The starting design is a 68-residue minibinder that lays two helices against ribonuclease H from a Euryarchaeota archaeon.

Target sequence: MTSLTSTDDSLAIYIDGSCLENQNVNSNTPAAWGMAVVIGDNGLGKGSGQILEESWGHVVCNPDDEDFIGAEVGSNNTAELTAFAMALRWLLIDGTERNAIIHTDSQYAGNLATGTWKAKANKNLVKSVQNLWHEVSNIRTIEWRHVRAHRGHRWNERADHLANRVCA

Starting binder sequence: MPMAMFGFLVALEVIREAGPFTREEIREIERQRRAVVREARELGLSLDELRRELRASLLRLIEELRRR

Co-folded model of the target and the binder:
């Protein structure tokens, strides 16, 4: 398996989830996701590269909604999984065939998306993310990398800002 | 599998079969997918029925896009 570098032709996608009231969560608990797509990123967190796309939204928990992908509650974890799903969807529709690195501060989302961990909760949403990961992997090389939250990483902070834009 | 997720994957199949498309055309296809999934949910369609209806609807839209 070829490992991607953080430079040149690869897209770097920074995602984050937000759930301010992540206590006793249910389907009405507000949760949100944010995403920044960066070209020319070196991965060092100093703001290298250029934003190609920004996106943000709510975690959709209503199964009758045409945007429902399996999140049964709003929570930190469903926000992170939803953010991951949105990055994968963006790659399938807008990302051309460029290789990509998804950066997240959620080892939970990354390890579940790739199947490294077995889902104990959020099984329907995890299945959706895994289906998307599989589809992206058939077209290009994709990796995810852990980024530490709140450590001054410019692009991670941008994704966090986008997610919190909706939660207000 | 949620209907919206299934519909997204079906639409992706059509896009790959019939493409390439401009970004604006992709937006139109996505709008149509959303509308068909909403209608399928309201009518209580199975996933098999949704697949058939969505493919037919998208292929008709694509034919119209190509006549411009």
């Amino acid at each position: 398996m070829t490992s991607l570098t953080s430079t040149d032709d690869s897209l770097a996608i920074y995602i984050d989830g937000s759930c301010l009231e992540n206590q006793n969560v249910n389907s009405n608990t507000p949760a949100a996701w944010g995403m920044a797509v960066v070209i020319g990123d070196n991965g060092l967190g100093k703001g290298s590269g250029q934003i190609l796309e920004e996106s943000w939204g709510h975690v959709v928990c209503n199964p009758d909604d045409e945007d429902f992908i399996g999140a049964e509650v709003g929570s930190n974890n469903t926000a992170e999984l939803t953010a991951f799903a949105m990055a994968l969807r963006w790659l399938l529709i807008d990302g051309t065939e460029r290789n990509a690195i998804i950066h997240t501060d959620s080892q939970y989302a990354g390890n579940l998306a790739t199947g490294t961990w077995k889902a104990k909760a959020n099984k329907n949403l995890v299945k959706s993310v895994q289906n998307l990961w599989h589809e992206v992997s058939n077209i290009r090389t994709i990796e995810w990398r852990h980024v530490r939250a709140h450590r001054g990483h410019r692009w991670n902070e941008r994704a966090d800002h986008l997610a919190n834009r909706v939660c207000a | 599998m949620p209907m919206a997720m299934f519909g997204f994957l079906v639409a992706l199949e059509v896009i790959r079969e019939a493409g390439p498309f401009t970004r604006e055309e992709i937006r139109e296809i996505e709008r149509q997918r959303r509308a068909v999934v909403r209608e399928a949910r309201e009518l209580g369609l199975s996933l098999d029925e949704l697949r058939r209806e969505l493919r037919a609807s998208l292929l008709r839209l694509i034919e119209e896009l190509r006549r411009r």

On the binder's first helix, M5, F8, L9 and L12 meet a helical surface of the target that includes L92, I93 and L132, while R16 forms a salt bridge with target E135. The second helix runs from I26, against target I93, to R34 and R41, which reach an acidic target loop spanning P63 to G70. Binder P2 and A4 also touch this loop. All structures and outcomes described here are computational predictions, untested by experiment. Each round edits the binder and compares the result with the reference, the best design so far, initially the starting one.

The first round tries I26L, and the predicted effect is neutral. Leucine rests against target I93 just as isoleucine does, which suggests that this hydrophobic contact on the second helix tolerates either branching pattern. The edit is not kept.

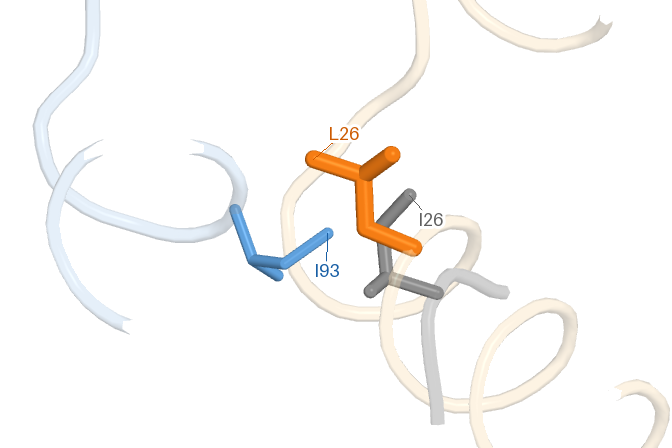
I26L beside target I93, with the old side chain in gray, the new one in orange and target residues in blue. Dashes in these pictures mark polar contacts in a single prediction; the text counts only contacts that most of the models share.

R34M is expected to leave affinity about where it was. Methionine keeps the arginine's contact with target E66 but gives up the salt bridge to D67, and binder R41 loses its hydrogen bond to the P63 backbone. The edit also removes a positive charge near target R89, so the losses may be offset by reduced repulsion. R34 stays.

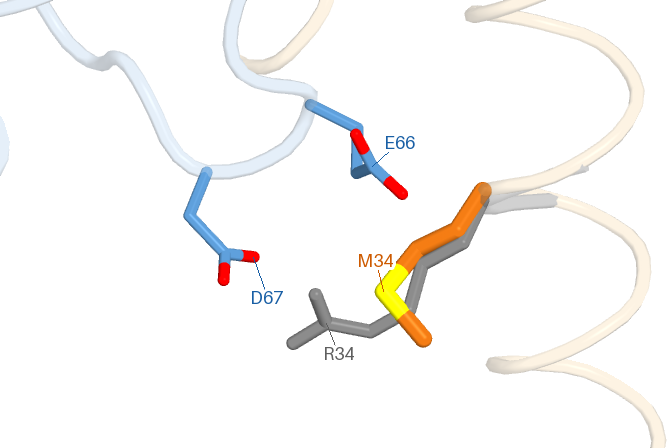
R34M with target E66 and D67.

With R38L, one turn further along the second helix, the modelled interface is essentially unchanged. Both side chains only graze target E66, so there is apparently little to gain or lose, and the reference stands.

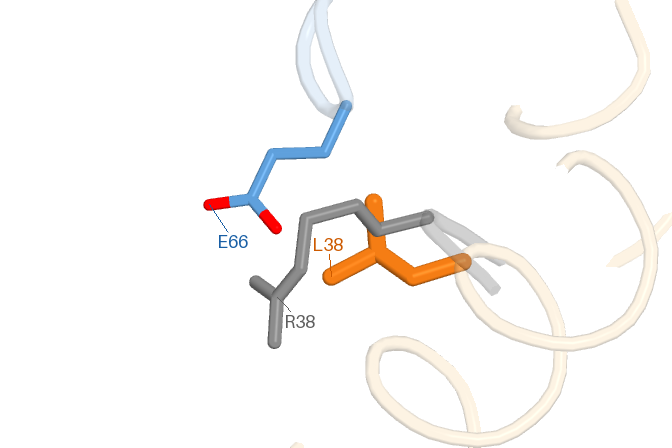
R38L next to target E66.

F8K is predicted to diminish binding severely. In the reference, this first-helix phenylalanine nestles among target R89, L92, I93 and L132. With lysine, no reliable binding pose emerges, so its contacts cannot be described. Placing a positive charge among hydrophobic side chains and beside an arginine is probably costly, as is losing the broad aromatic ring.

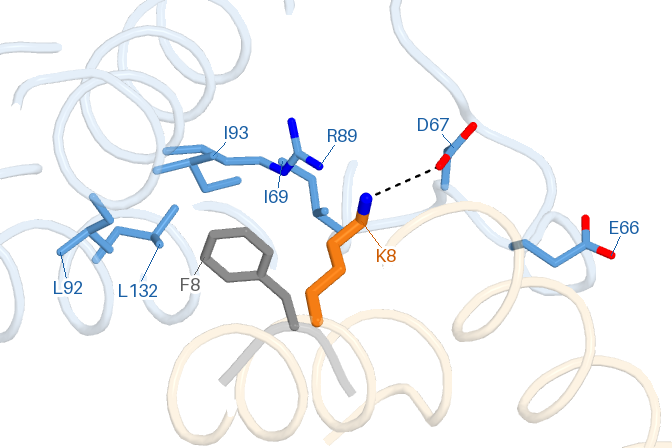
F8K with target R89, L92, I93 and L132 and nearby loop residues.

R23M, near the start of the second helix, is computed to be unfavorable. Arginine and methionine each make only glancing contact with target D94, so the contacts do not explain the decline. A polar side chain may simply be better suited to the neighborhood of target D94 and E53.

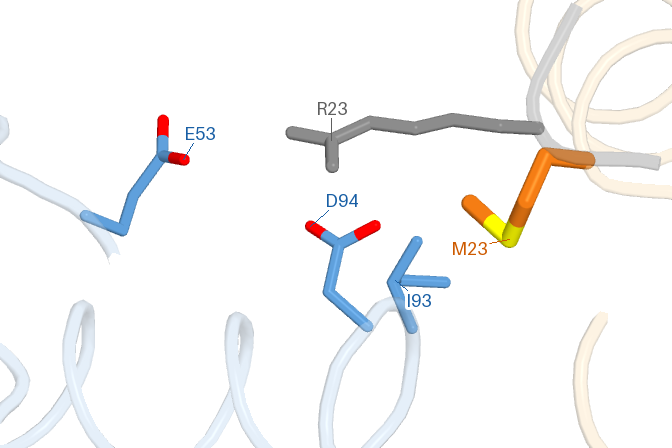
R23M with target E53, I93 and D94.

At the same position, R23H makes no appreciable difference to predicted binding. Histidine lies against target D94 and hydrogen-bonds to it, a closer association than arginine manages here. This fits a preference for polar residues, although the added bond brings no net advantage, and R23 is retained.

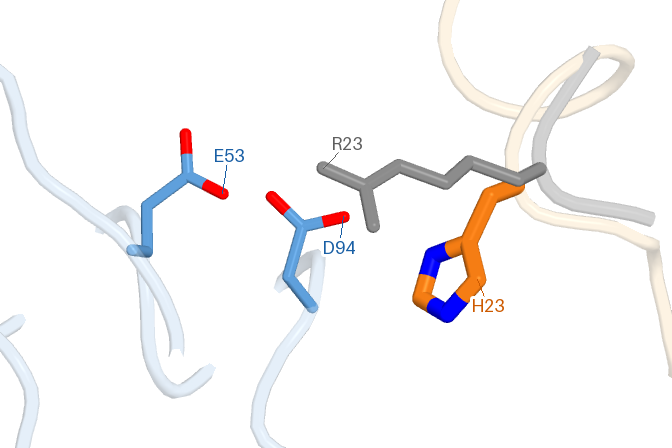
R23H with target E53 and D94.

M5E is computed to be neither favorable nor unfavorable. Glutamate preserves the methionine's contacts with target S128 and L132 and adds a salt bridge to R89, while binder V37 and R38 settle against target E66. The cost of taking a carboxylate out of water may cancel these gains. The starting design remains the reference.

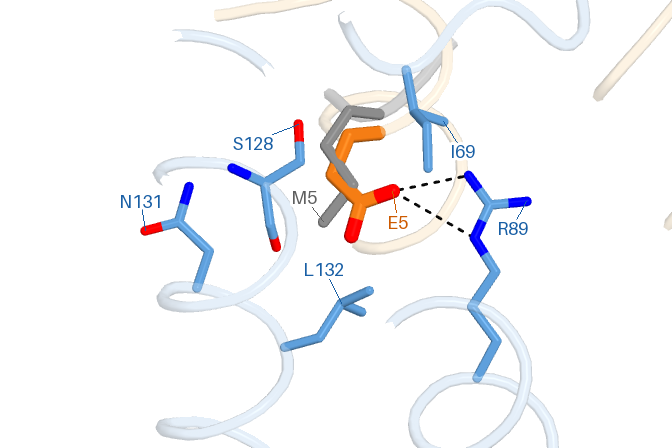
M5E with target I69, R89, S128, N131 and L132.

The next round introduces R41L, and the modelled interface improves greatly. The arginine, late in the second helix, hydrogen-bonds to the backbone of target P63, D64 and D65 and leans on D64. Leucine gives up those bonds and lies against both D64 and E66. Elsewhere, binder V37 and R38 gain contact with E66, M5 reaches target I69, and R34 is no longer close to the like charge of R89.

A plausible reading is that a compact nonpolar side chain lets the helix sit more snugly on the loop. Even acidic residues offer carbon atoms to rest against, whereas hydrogen bonds at an exposed surface must compete with water. The R41L design becomes the reference.

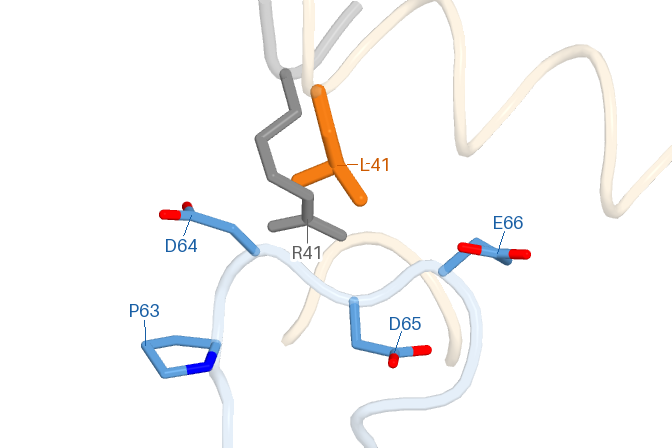
R41L against target P63, D64, D65 and E66.

On this new background, F8Y is expected to reduce affinity. Tyrosine keeps the contacts with target R89, I93 and L132 and hydrogen-bonds to the R89 backbone, but it loses L92. Binder A4 picks up a contact with target E66. The hydroxyl seems to compromise the ring's hydrophobic fit, in keeping with the larger penalty for lysine, and F8 is retained.

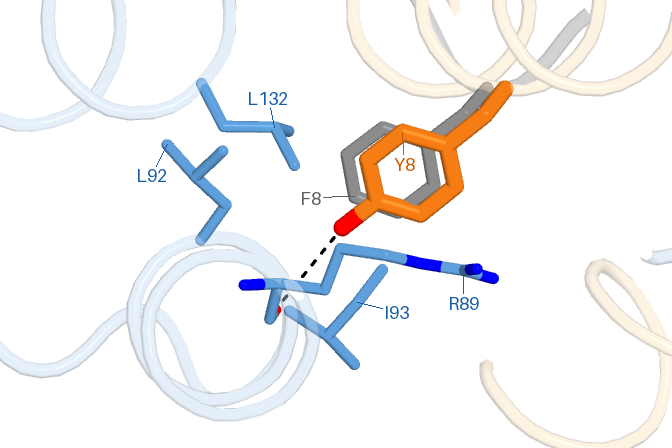
F8Y among target R89, L92, I93 and L132.

When L41Q is introduced, the modelled interface deteriorates. Glutamine restores a hydrogen bond to the target P63 backbone and still touches D64, but it loses E66. Binder M5 also parts from target I69, and binder E30 loses a salt bridge to R89, although A4 gains E66. Both polar residues tried at position 41 bond to the loop backbone and both trail leucine, suggesting that nonpolar contact is worth more here.

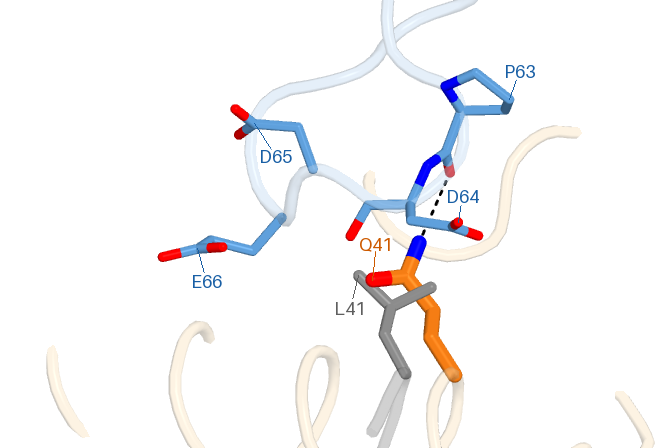
L41Q against target P63, D64, D65 and E66.

R38Y has no clear effect on predicted affinity. In the current reference, R38 both lies along target E66 and forms a salt bridge with it. Tyrosine keeps the contact without the charge pairing, so the bridge appears dispensable. The edit is not adopted.

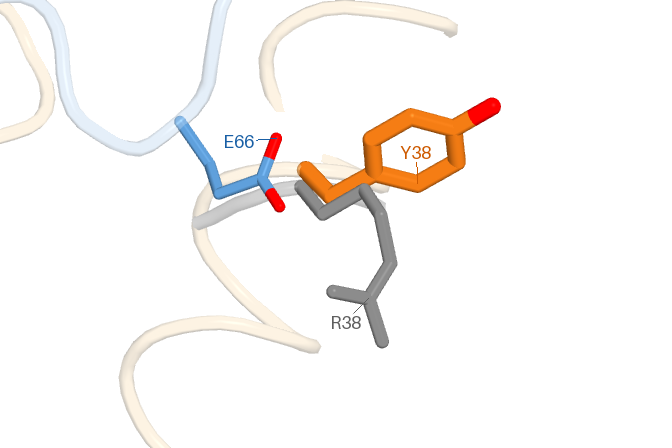
R38Y next to target E66.

For P2K, the predicted effect is negative. Proline, in the loop preceding the binder's first helix, sits against target F68 and I69, whereas lysine touches only F68. A small, rigid, nonpolar ring probably matches this hydrophobic stretch of the target loop better than a flexible charged chain does. P2 stays.

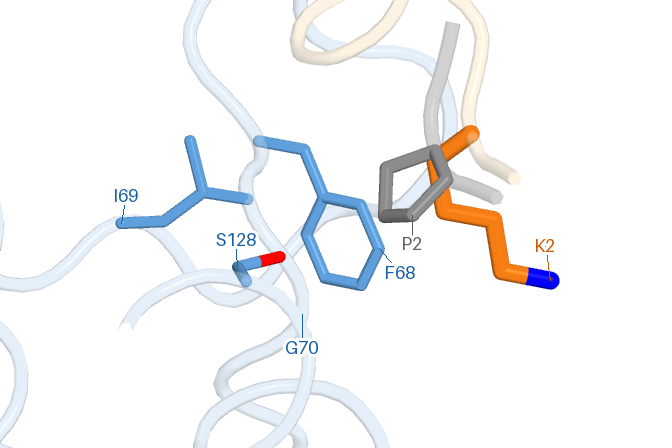
P2K with target F68, I69, G70 and S128.

A4G is predicted to boost binding. In the reference, this first-helix alanine contacts target D67, while glycine only brushes E66 and F68. Binder M5 loses target I69, L9 loses E135, and the salt bridge from binder E30 to R89 disappears. These changes offer no evident explanation for the gain, though removing the methyl group might ease crowding against the loop. The design carrying A4G + R41L becomes the reference.

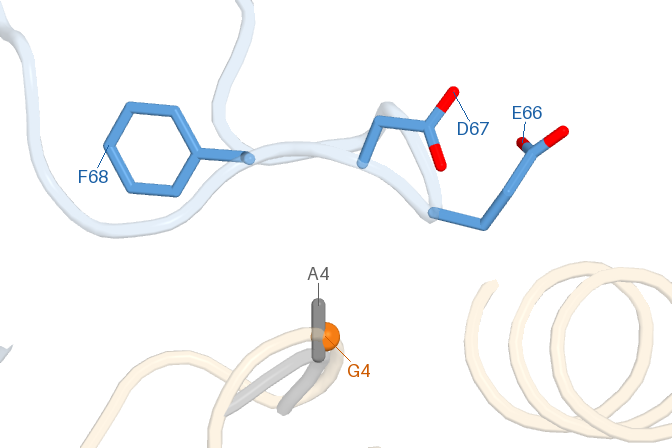
A4G beside target E66, D67 and F68.

V37R is computed to be strongly unfavorable. Valine, on the second helix, rests against target E66, whereas arginine reaches to the backbone of P63, D64 and D65 and forms hydrogen bonds there. Binder R38 and L41 lose their packing against E66 as well, R23 loses a salt bridge to target E53, and R34 again approaches the like charge of R89. A new contact between binder L12 and target E135 does not compensate. The long side chain appears to unseat the helix from E66, and V37 is kept.

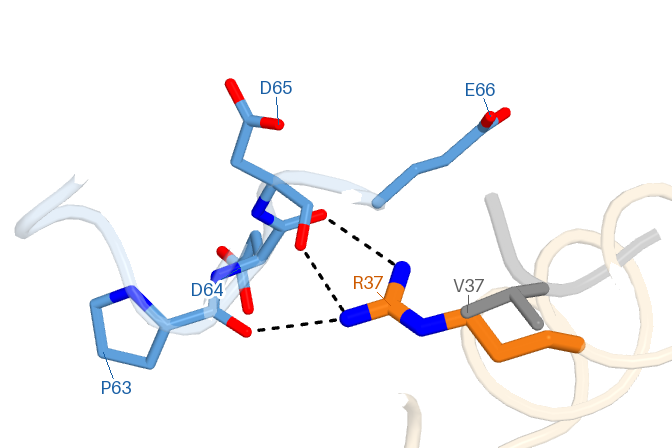
V37R with target P63, D64, D65 and E66.

M5I leaves the modelled interface about as good as before. Isoleucine maintains the contacts with target S128 and L132 and adds one with I69. Together with the glutamate result, this suggests that position 5 accepts quite different side chains that cover the same surface. The reference is unchanged.

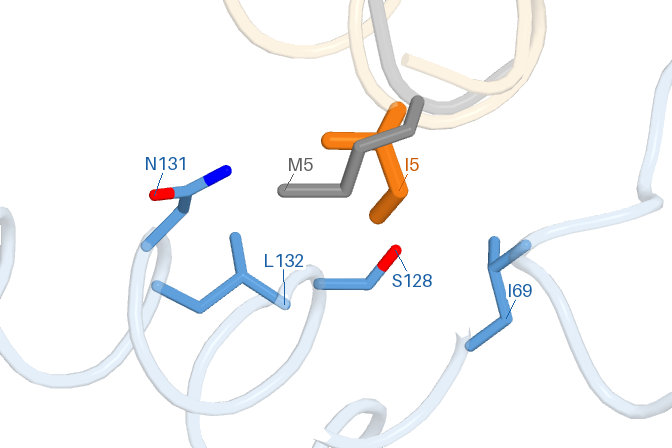
M5I with target I69, S128, N131 and L132.

The predicted effect of R38K is negligible. Lysine stays against target E66 but does not reproduce the arginine's salt bridge. As with tyrosine, the loss appears to cost little, and R38 remains in place.

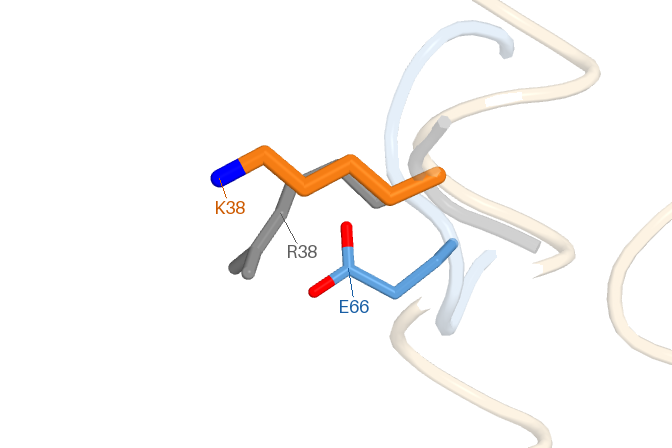
R38K next to target E66.

R27K is expected neither to enhance nor to reduce affinity. The arginine, early in the second helix, forms a salt bridge with target D94, while lysine makes no persistent contact with the target. This ion pair is probably peripheral too, and the edit is not carried forward.

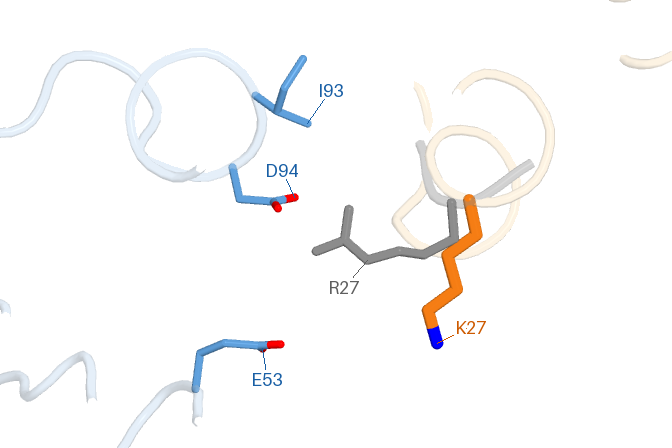
R27K with target E53, I93 and D94.

With V37S, the modelled interface deteriorates sharply. Serine hardly reaches target E66, where valine makes firm contact. Binder L9 regains target E135 and E30 regains its salt bridge to R89, but neither makes up the difference. Since a small polar residue and a large charged one both fare badly, the position seems to need valine's moderate, nonpolar bulk.

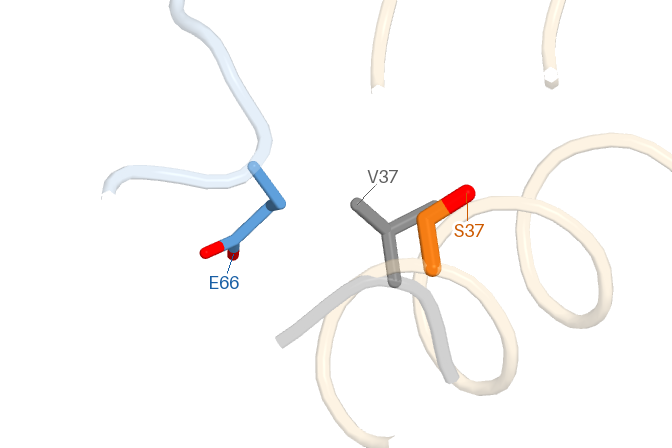
V37S next to target E66.

The best design overall therefore carries A4G + R41L, and it is predicted to bind much better than the starting design, with a confidently modelled interface.

Final binder sequence: MPMGMFGFLVALEVIREAGPFTREEIREIERQRRAVVREALELGLSLDELRRELRASLLRLIEELRRR

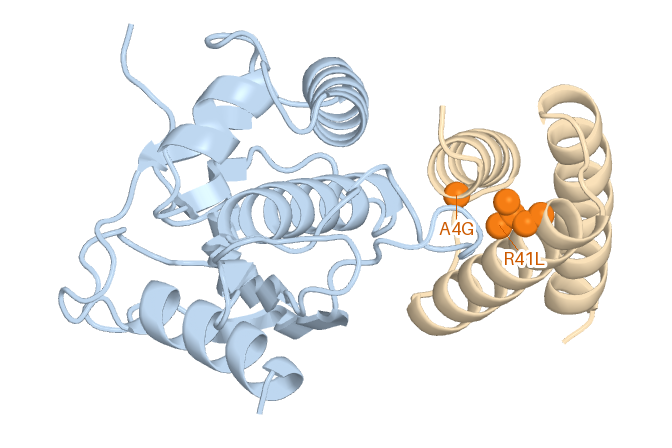
The whole final complex, with the target in pale blue, the binder in pale orange and the edited positions, A4G and R41L, marked by orange spheres.

For this target, the predictions favor nonpolar contact in two regions. On the helical surface formed by target R89, L92, I93 and L132, binder position 8 does best with phenylalanine, flanked by M5, L12 and I26. On the acidic loop, compact aliphatic side chains are preferred, with V37 against target E66 and L41 against D64 and E66. At the binder's N-terminal end, proline at position 2 suits target F68 and I69, and glycine is favored over alanine at position 4.

Around these sites there is more freedom. Positions 5, 26, 27, 34 and 38 tolerate the replacements tried, position 23 appears to prefer a polar residue, and the salt bridges from 27, 34 and 38 can each be lost with little predicted cost. The predictions argue against a charge or hydroxyl at position 8, lysine at 2, methionine at 23 and serine at 37. They also disfavor long polar side chains at 37 or 41 that gain hydrogen bonds to the loop backbone at the expense of close contact with target E66.